# A nanobody against a Clostridium thioredoxin family protein

Target, a thioredoxin family protein from Clostridium: MMMKITASKEVENLINNEPISIVYFTGTTCMACDVIKEKVSEIIKGYPKVKMGIINGEEEVKLAADYSVFSLPLLILYVDGKESFRASRNFSVLEFTEILDRYYTMMEL

Starting nanobody, numbered sequentially along its chain: QVQLQESGGGLVQPGGSLRLSCAASGRTDNIISSSWFRQAPGKEREFVAVALWSVPLTFYADSVQGRFTVSRDDAKNTVYLQMNSLKPEDTAVYYCAIRRLDSSGRVTQYWGQGTQVTVSS

Folding the sequences together gives this model.
Amino acid sequence: MMMKITASKEVENLINNEPISIVYFTGTTCMACDVIKEKVSEIIKGYPKVKMGIINGEEEVKLAADYSVFSLPLLILYVDGKESFRASRNFSVLEFTEILDRYYTMMEL
Amino acid sequence: QVQLQESGGGLVQPGGSLRLSCAASGRTDNIISSSWFRQAPGKEREFVAVALWSVPLTFYADSVQGRFTVSRDDAKNTVYLQMNSLKPEDTAVYYCAIRRLDSSGRVTQYWGQGTQVTVSS
């Protein structure tokens, strides 16, 4: 499930209330950003208990800075409220999926 | 599209060893991970081990850490679970599972039918 996020409280709620969550910072001038978003969206359908929040990092500059996001796109994986993995524009869909799968499988979700 | 068949279960004394096999057939490209689960009578199925496919990383449940080892033989499309220092608490039906990423970006999990392991004196 994907949701648009514009406030710090929404990010905190996502990270802390979900066993596994994804925070994805996007930009409007990046062609790869939409491709990555769509690939991740399809992947998480196979992991139904994973939630994803999408933040426009060009509009939410302070929020991006608060999460140490200094280039777009950036994908961050949180497990039990802690950052487990982050990936920039050199994003490997397979590597990300394997990392997600490890936690999802171990947590028996 | 993927069929999994476990084998190698049986009766063994405490402290003994068994090696389980999980033979995969069908569409075995783009595997994300292989995993083992077990279910004892009257209990919920529980995680035993997971091995990531493209990187050599394996993770275990605390209850089996140091006693169980996952390995694989890519030529045979077979995953193994080596179980050493077996305890009565390890008695369960053991299930092999894999997750596969297809060309449409969908992730599907496949299960074997299970193999019984009984640890009893």

All structures and outcomes here were computed, with each effect judged by comparing predicted interfaces, and nothing was measured.

## CDR2 and target E98

The first design changed W to S at position 53 in CDR2, and was expected to be a much weaker binder than the start. The binder's W53 had only grazed target E98, yet without it the nanobody could not be placed reliably. So slight a contact did not explain the loss; the large ring may have supported the loop's shape.

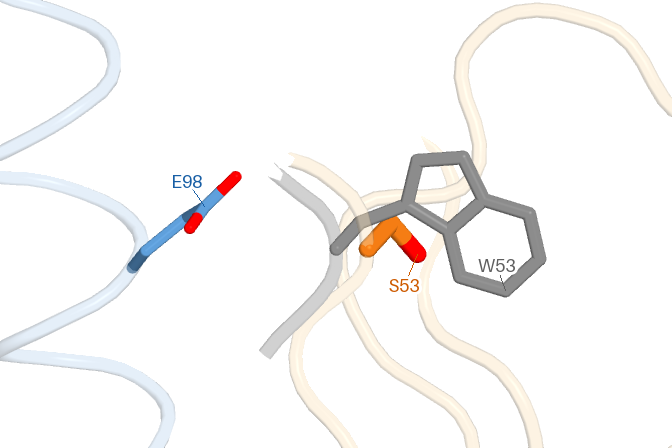
W to S at position 53 beside target E98, with the old side chain gray, the new one orange and target residues blue. Here and below, any dashes link polar atoms that lie close in one sampled model; the text follows the consensus of the predictions, so the two can differ.

Mutating V to S at position 55, also in CDR2, was predicted to be advantageous. Valine had made little contact with target E98, whereas serine hydrogen-bonded to it through both backbone and side chain. A small hydroxyl group probably suited the carboxylate better than a hydrocarbon branch did. This design became the running best.

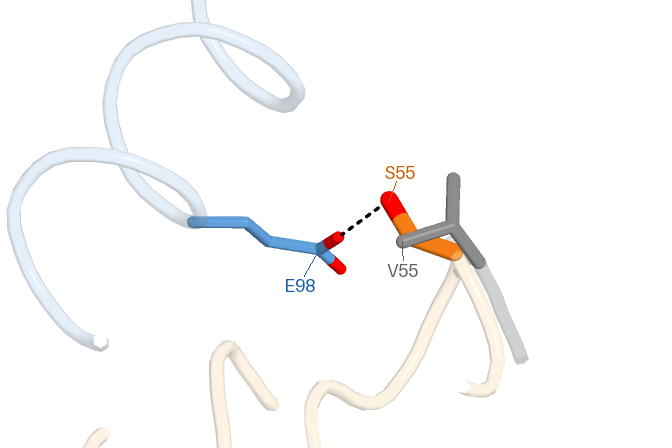
V to S at position 55, with target E98.

W to S at position 53, now made alongside S55, was computed to be strongly unfavorable. Serine brushed target E98 just as tryptophan had, but the binder's L52 lost its packing against E98 and S55 lost its hydrogen bonds to it. This suggested that W53 held its neighbors in position, and it was retained.

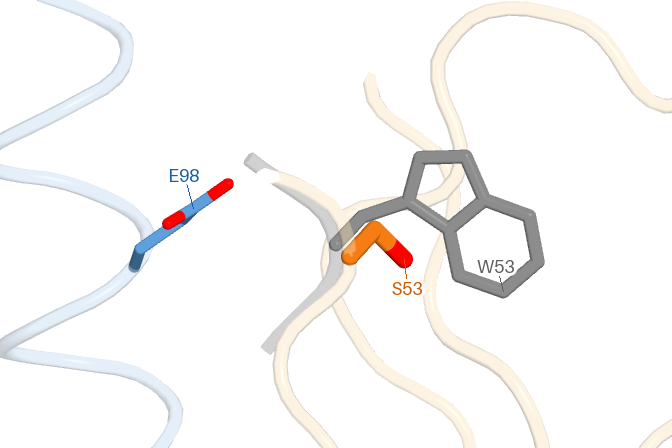
W to S at position 53 in the S55 background, with target E98.

The pairing of S to I at position 54 with V to G at position 107 in CDR3 was expected to reduce affinity sharply. I54 kept the backbone hydrogen bond to target E98 and lay against L94 and E98, but had no hydroxyl for the side-chain bond. G107 gave up valine's packing with target I43 and Y47 and merely skimmed G46. The binder's R99 also traded its hydrogen bond to target T105 for one to the G46 backbone. New CDR3 contacts with target T97 and K45 evidently did not compensate, though neither mutation could be blamed alone.

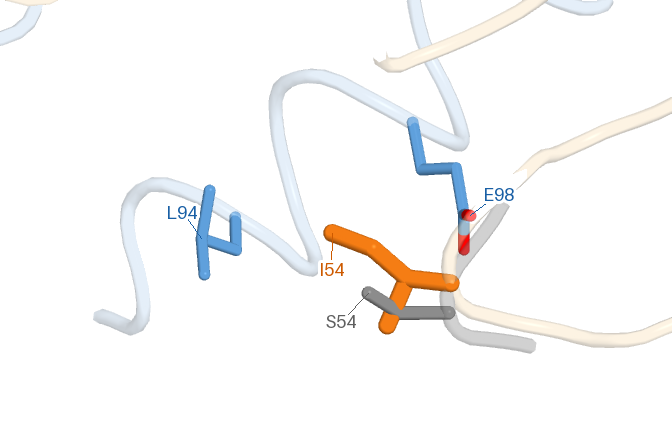
S to I at position 54, with target L94 and E98.

## The CDR2 flank and CDR3

With F to Q at position 59 in CDR2 and L to W at position 101 in CDR3, the nanobody was expected to be a weaker binder. F59 had rested against target R102 and M106; glutamine stayed against M106 and hydrogen-bonded to R102. W101 packed with target L94 and T97, where leucine had only grazed I43 and V93. The binder's L57 reached R102, but S55 lost its backbone bond to E98. That loss, or the missing aromatic face, may have outweighed the gains.

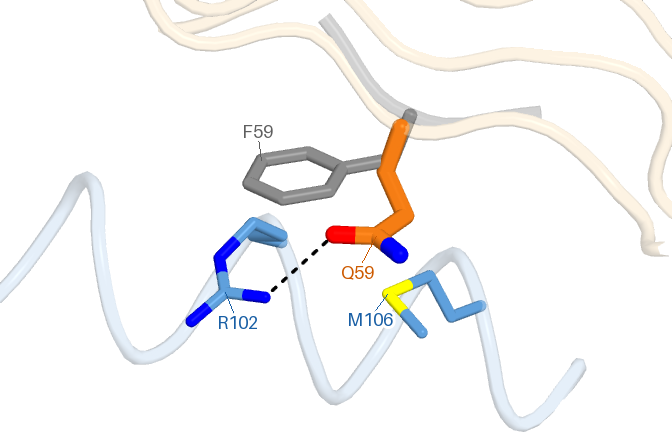
F to Q at position 59, with target R102 and M106.

Combining L to N at position 52 with R to Y at position 99 was predicted to be highly damaging, and left the binding position uncertain. L52 in CDR2 had lain against target E98 and R102. R99 in CDR3 had formed a salt bridge with target D101, hydrogen-bonded to T105 and leaned on Y47. Tyrosine could not supply that positive charge, and asparagine offered less nonpolar surface, so either might have been responsible.

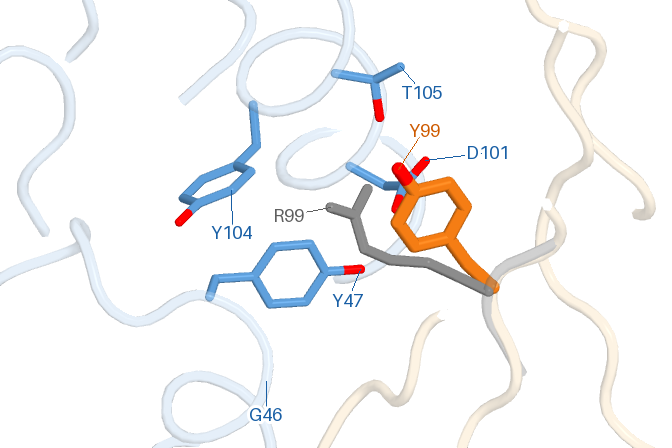
R to Y at position 99, with the variant laid onto the earlier design's pose beside target G46, Y47, D101, Y104 and T105.

Two CDR2 mutations, L to I at position 52 and S to N at position 54, were together computed to be very unfavorable. No dependable arrangement of the complex emerged. Both swaps were chemically mild, but isoleucine branches closer to the backbone and asparagine is larger than serine. The fit around target E98 and R102 may have depended on exact shape.

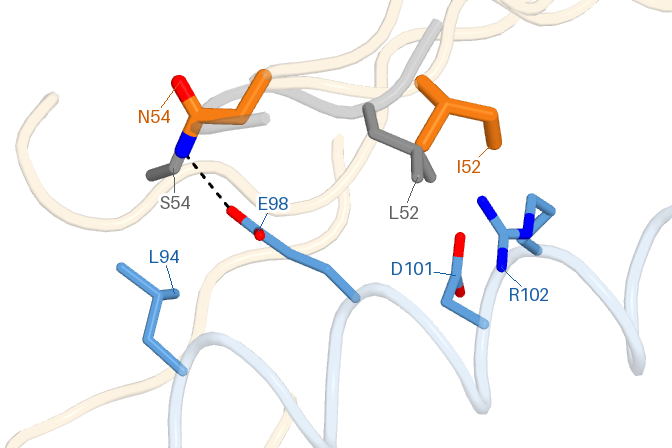
L to I at position 52 and S to N at position 54, with target L94, E98, D101 and R102.

In CDR3, G to L at position 105 together with Q to L at position 109 was expected to enhance affinity. Glycine had hardly reached target E42 and I43, while L105 settled against K39 and E42, plausibly covering the hydrocarbon parts of these charged side chains. The binder's S54 also gained contact with target L94. Position 109 made no lasting target contact before or after, so L105 was the likelier contributor, although it was not tested alone. Both mutations entered the running best.

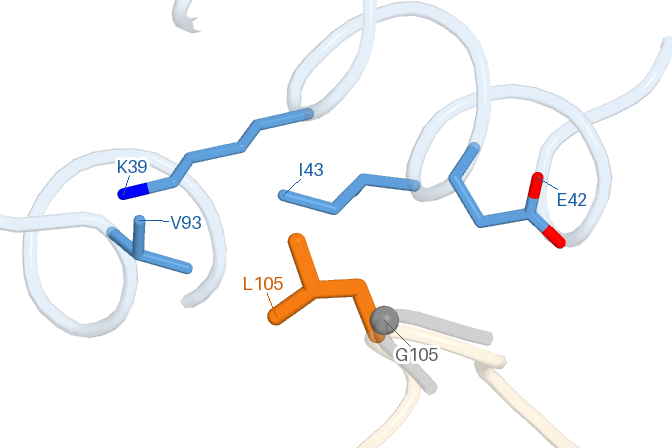
G to L at position 105, with target K39, E42, I43 and V93.

## CDR1 and the neighboring loops

A design with S to V at position 35 in CDR1 and L to W at position 52 was expected to be a far weaker binder. V35 lost serine's light contact with target T105. W52 spread over target E98, D101, R102, T105 and M106 and hydrogen-bonded to D101, and the binder's L57 and L101 gained contacts too. However, framework F37 came away from target T105, and F47 from T105 and M106. The bulky ring may have displaced the framework, though V35 could also have contributed.

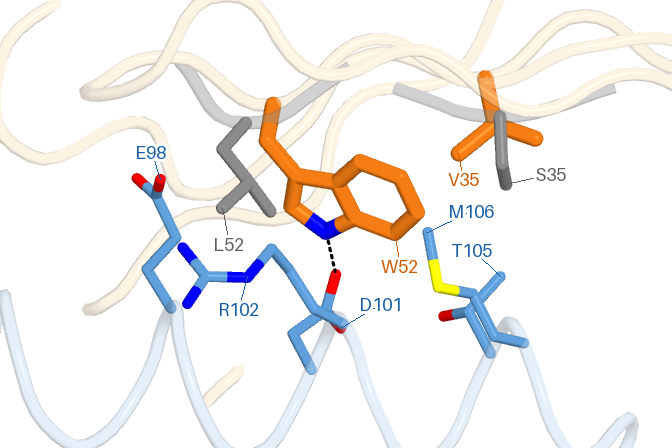
L to W at position 52 and S to V at position 35, with target E98, D101, R102, T105 and M106.

T to S at position 108 in CDR3 was predicted to be tolerated, with essentially no change. Neither residue kept in contact with the target, so removing a methyl group probably mattered little. The running best kept threonine.

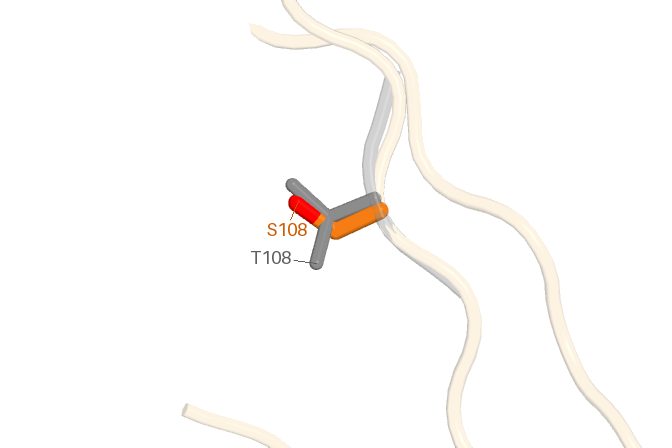
T to S at position 108, with no target residue close enough to be drawn.

Changing S to N at position 33 in CDR1 along with F to D at position 59 was expected to reduce affinity greatly. The complex could no longer be modelled with confidence. S33 had hydrogen-bonded to target D101, and the longer asparagine may not have fitted there. Aspartate could in principle pair with target R102, but lacked the ring that had covered R102 and M106. The two effects could not be separated.

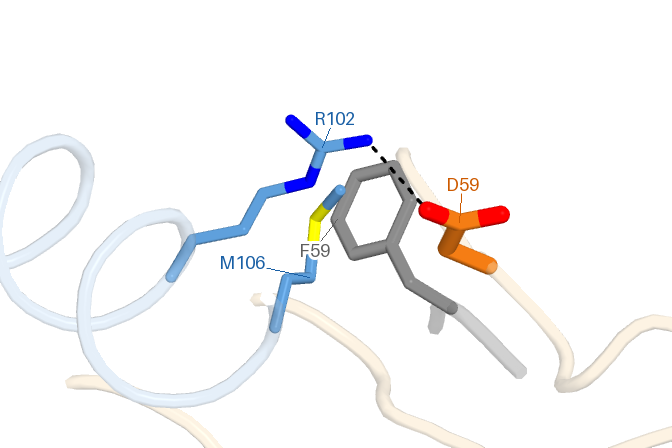
F to D at position 59, with target R102 and M106.

On its own, S to G at position 35 was computed to be strongly unfavorable. The faint contact with target T105 disappeared, which seemed too little to explain the result. Serine may have had a structural role within the nanobody.

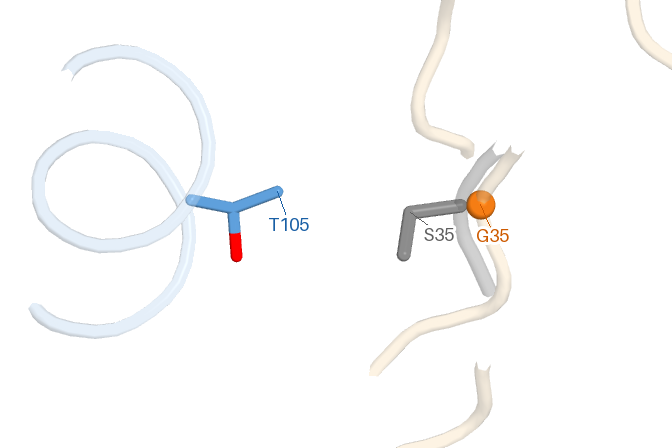
S to G at position 35, with target T105.

The CDR2 mutations V to I at position 50 and S to R at position 54 were predicted to be severely damaging, and the nanobody docked differently. Position 50 moved from target T105 to L94. Position 54 left L94 and its hydrogen bonds with E98, and the arginine instead formed a salt bridge with D101 and lay against G46, Y47 and Y104. These contacts belonged to a rearranged interface, so they could not simply be added to the earlier ones.

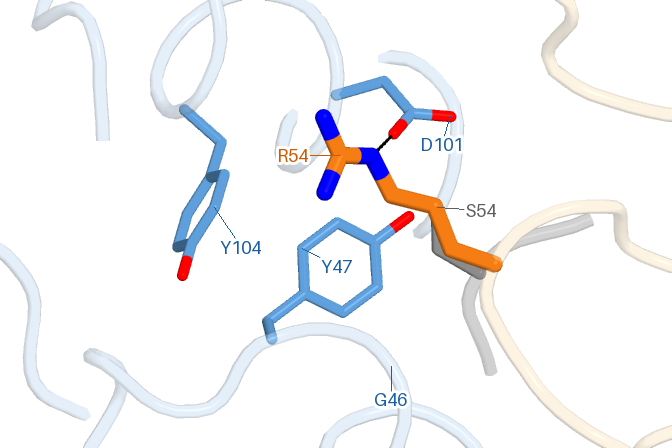
S to R at position 54, with the old binder laid onto the new pose beside target G46, Y47, D101 and Y104.

S to T at position 35 gave a design expected to be a much weaker binder. Threonine pressed more fully against target T105, but the binder's F37 lost its own contact with that residue. Since glycine had also fared badly, as had the design containing valine, the site seemed to need both serine's hydroxyl and its small size.

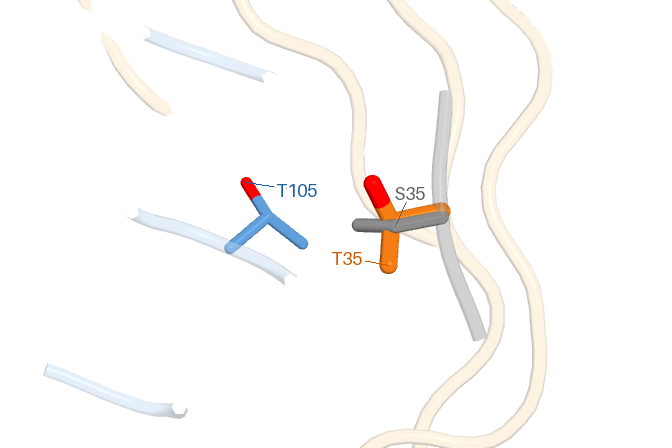
S to T at position 35, with target T105.

## The CDR2 and CDR3 loops

Introducing L to R at position 52 and S to F at position 55 was computed to be highly unfavorable, with no trustworthy placement on the target. Phenylalanine could not reproduce serine's side-chain hydrogen bond to target E98. Arginine might have complemented E98, but would also have brought a positive charge close to target R102. Either could have upset the loop.

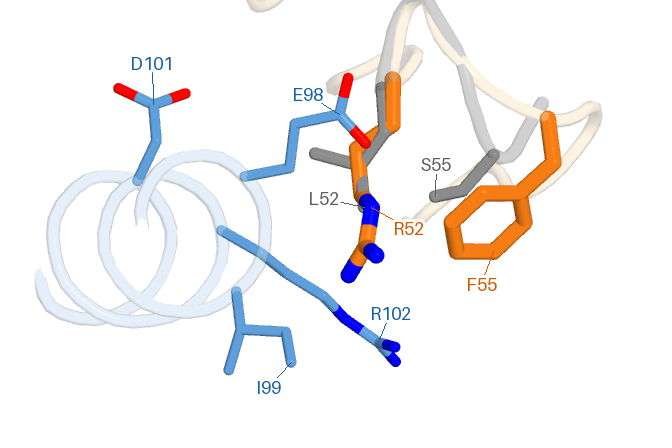
L to R at position 52 and S to F at position 55, with target E98, I99, D101 and R102.

S to D at position 104 in CDR3 was expected to leave affinity about the same. Both residues only skimmed target E42, so the added negative charge was probably too peripheral to cause much repulsion. The mutation was not carried forward.

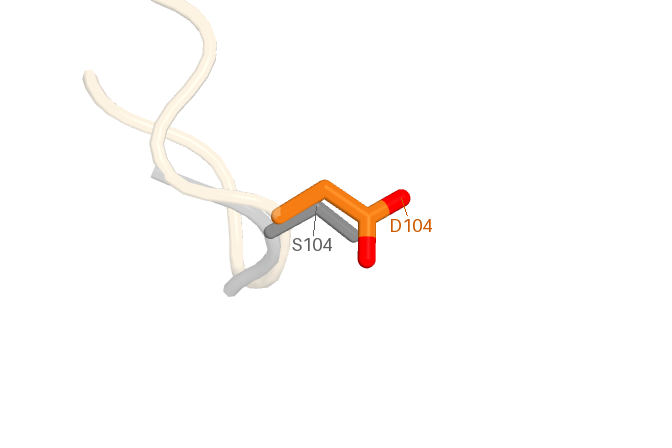
S to D at position 104, with no target residue close enough to be drawn.

Next door, L to I at position 105 was predicted to be very damaging. Isoleucine lay against target K39 and E42 just as leucine had, so the contacts did not explain the difference. Branching near the backbone may have suited this loop poorly.

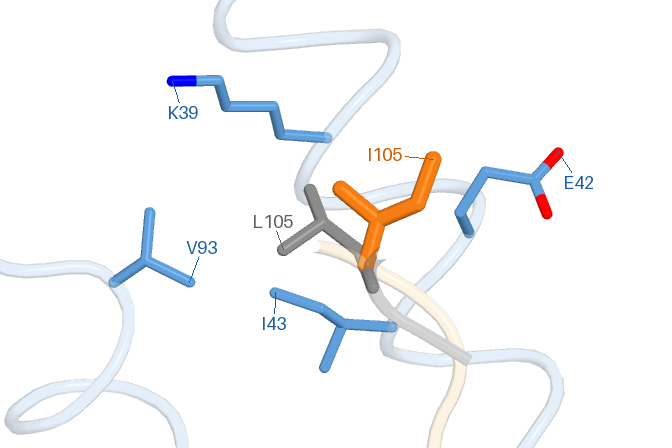
L to I at position 105, with target K39, E42, I43 and V93.

S to N at position 55, combined with R to Y at position 99, was expected to reduce affinity steeply. The binding position was unresolved, as in the earlier design containing Y99. Losing the salt bridge to target D101 was a plausible common cause, but Y99 was never tested alone, and asparagine may also have disturbed the hydrogen bonds to E98.

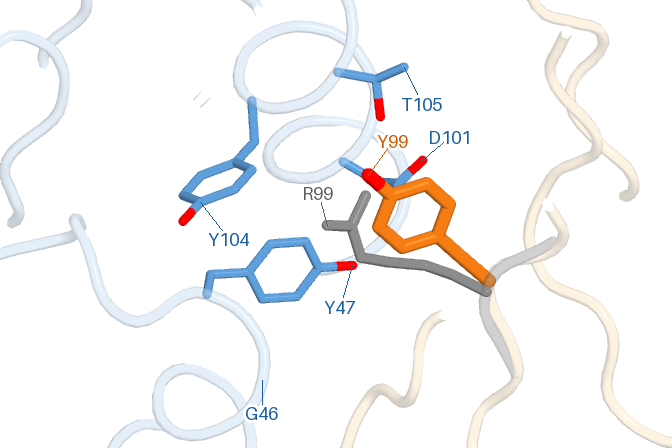
R to Y at position 99, with the variant laid onto the earlier design's pose beside target G46, Y47, D101, Y104 and T105.

With P to G at position 56 in CDR2 and L to I at position 101 in CDR3, the design was expected to be a stronger binder. Position 56 stayed clear of the target, and I101 grazed target I43, V93 and T97 as leucine had. Elsewhere, the binder's W53 gained a backbone hydrogen bond to target E98, while S54 lost its side-chain bond. Glycine may have let CDR2 settle differently around E98, though the credit could not be divided. Both mutations joined the running best.

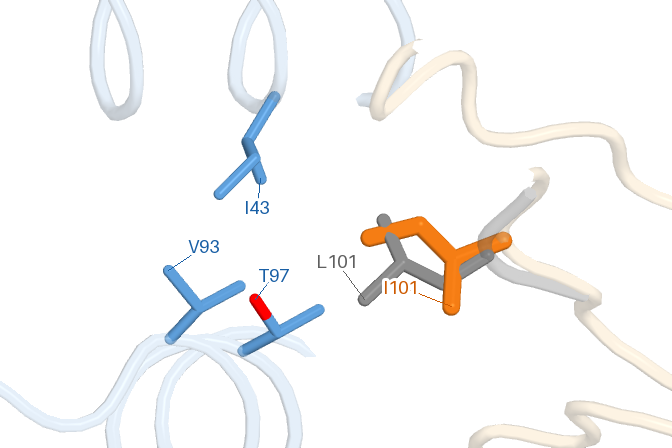
L to I at position 101, with target I43, V93 and T97.

## What the target wants

The best design overall carried S55, G56, I101, L105 and L109. It had a confidently modelled interface and was expected to be a much stronger binder than the start.

Its sequence: QVQLQESGGGLVQPGGSLRLSCAASGRTDNIISSSWFRQAPGKEREFVAVALWSSGLTFYADSVQGRFTVSRDDAKNTVYLQMNSLKPEDTAVYYCAIRRIDSSLRVTLYWGQGTQVTVSS

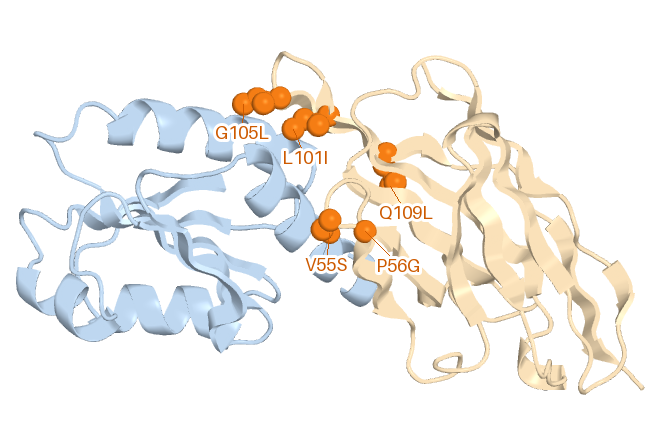
The whole final complex, with the target pale blue, the binder pale orange and side chains that differ from the start as orange spheres.

The predictions favored hydrogen-bond donors around the target's acidic helix residues. Target E98 was met by the backbone of binder positions 53 to 55 and the hydroxyl of S55, with W53 apparently supporting the loop. Target D101 was met by the binder's small, polar S33 and positively charged R99.

Around these, the predictions favored nonpolar side chains of the original or closely fitted shape. The binder's I32 lay over target T97, E98 and D101, while L52 and F59 covered the stretch from E98 to M106. Binder F37, F47 and V50 gathered around target T105. On the other helix, binder L105 covered K39 and E42, and V107 covered I43 and the adjoining G46 and Y47.

The clearest changes to avoid were serine at binder position 53, glycine or threonine at 35, and isoleucine at 105. Designs replacing L52, S54, F59 or R99 also fared worse in the predictions, though always with a second mutation present. Conservative changes at the peripheral positions 104 and 108 were tolerated, while extra contacts did not help in designs that gave up established ones.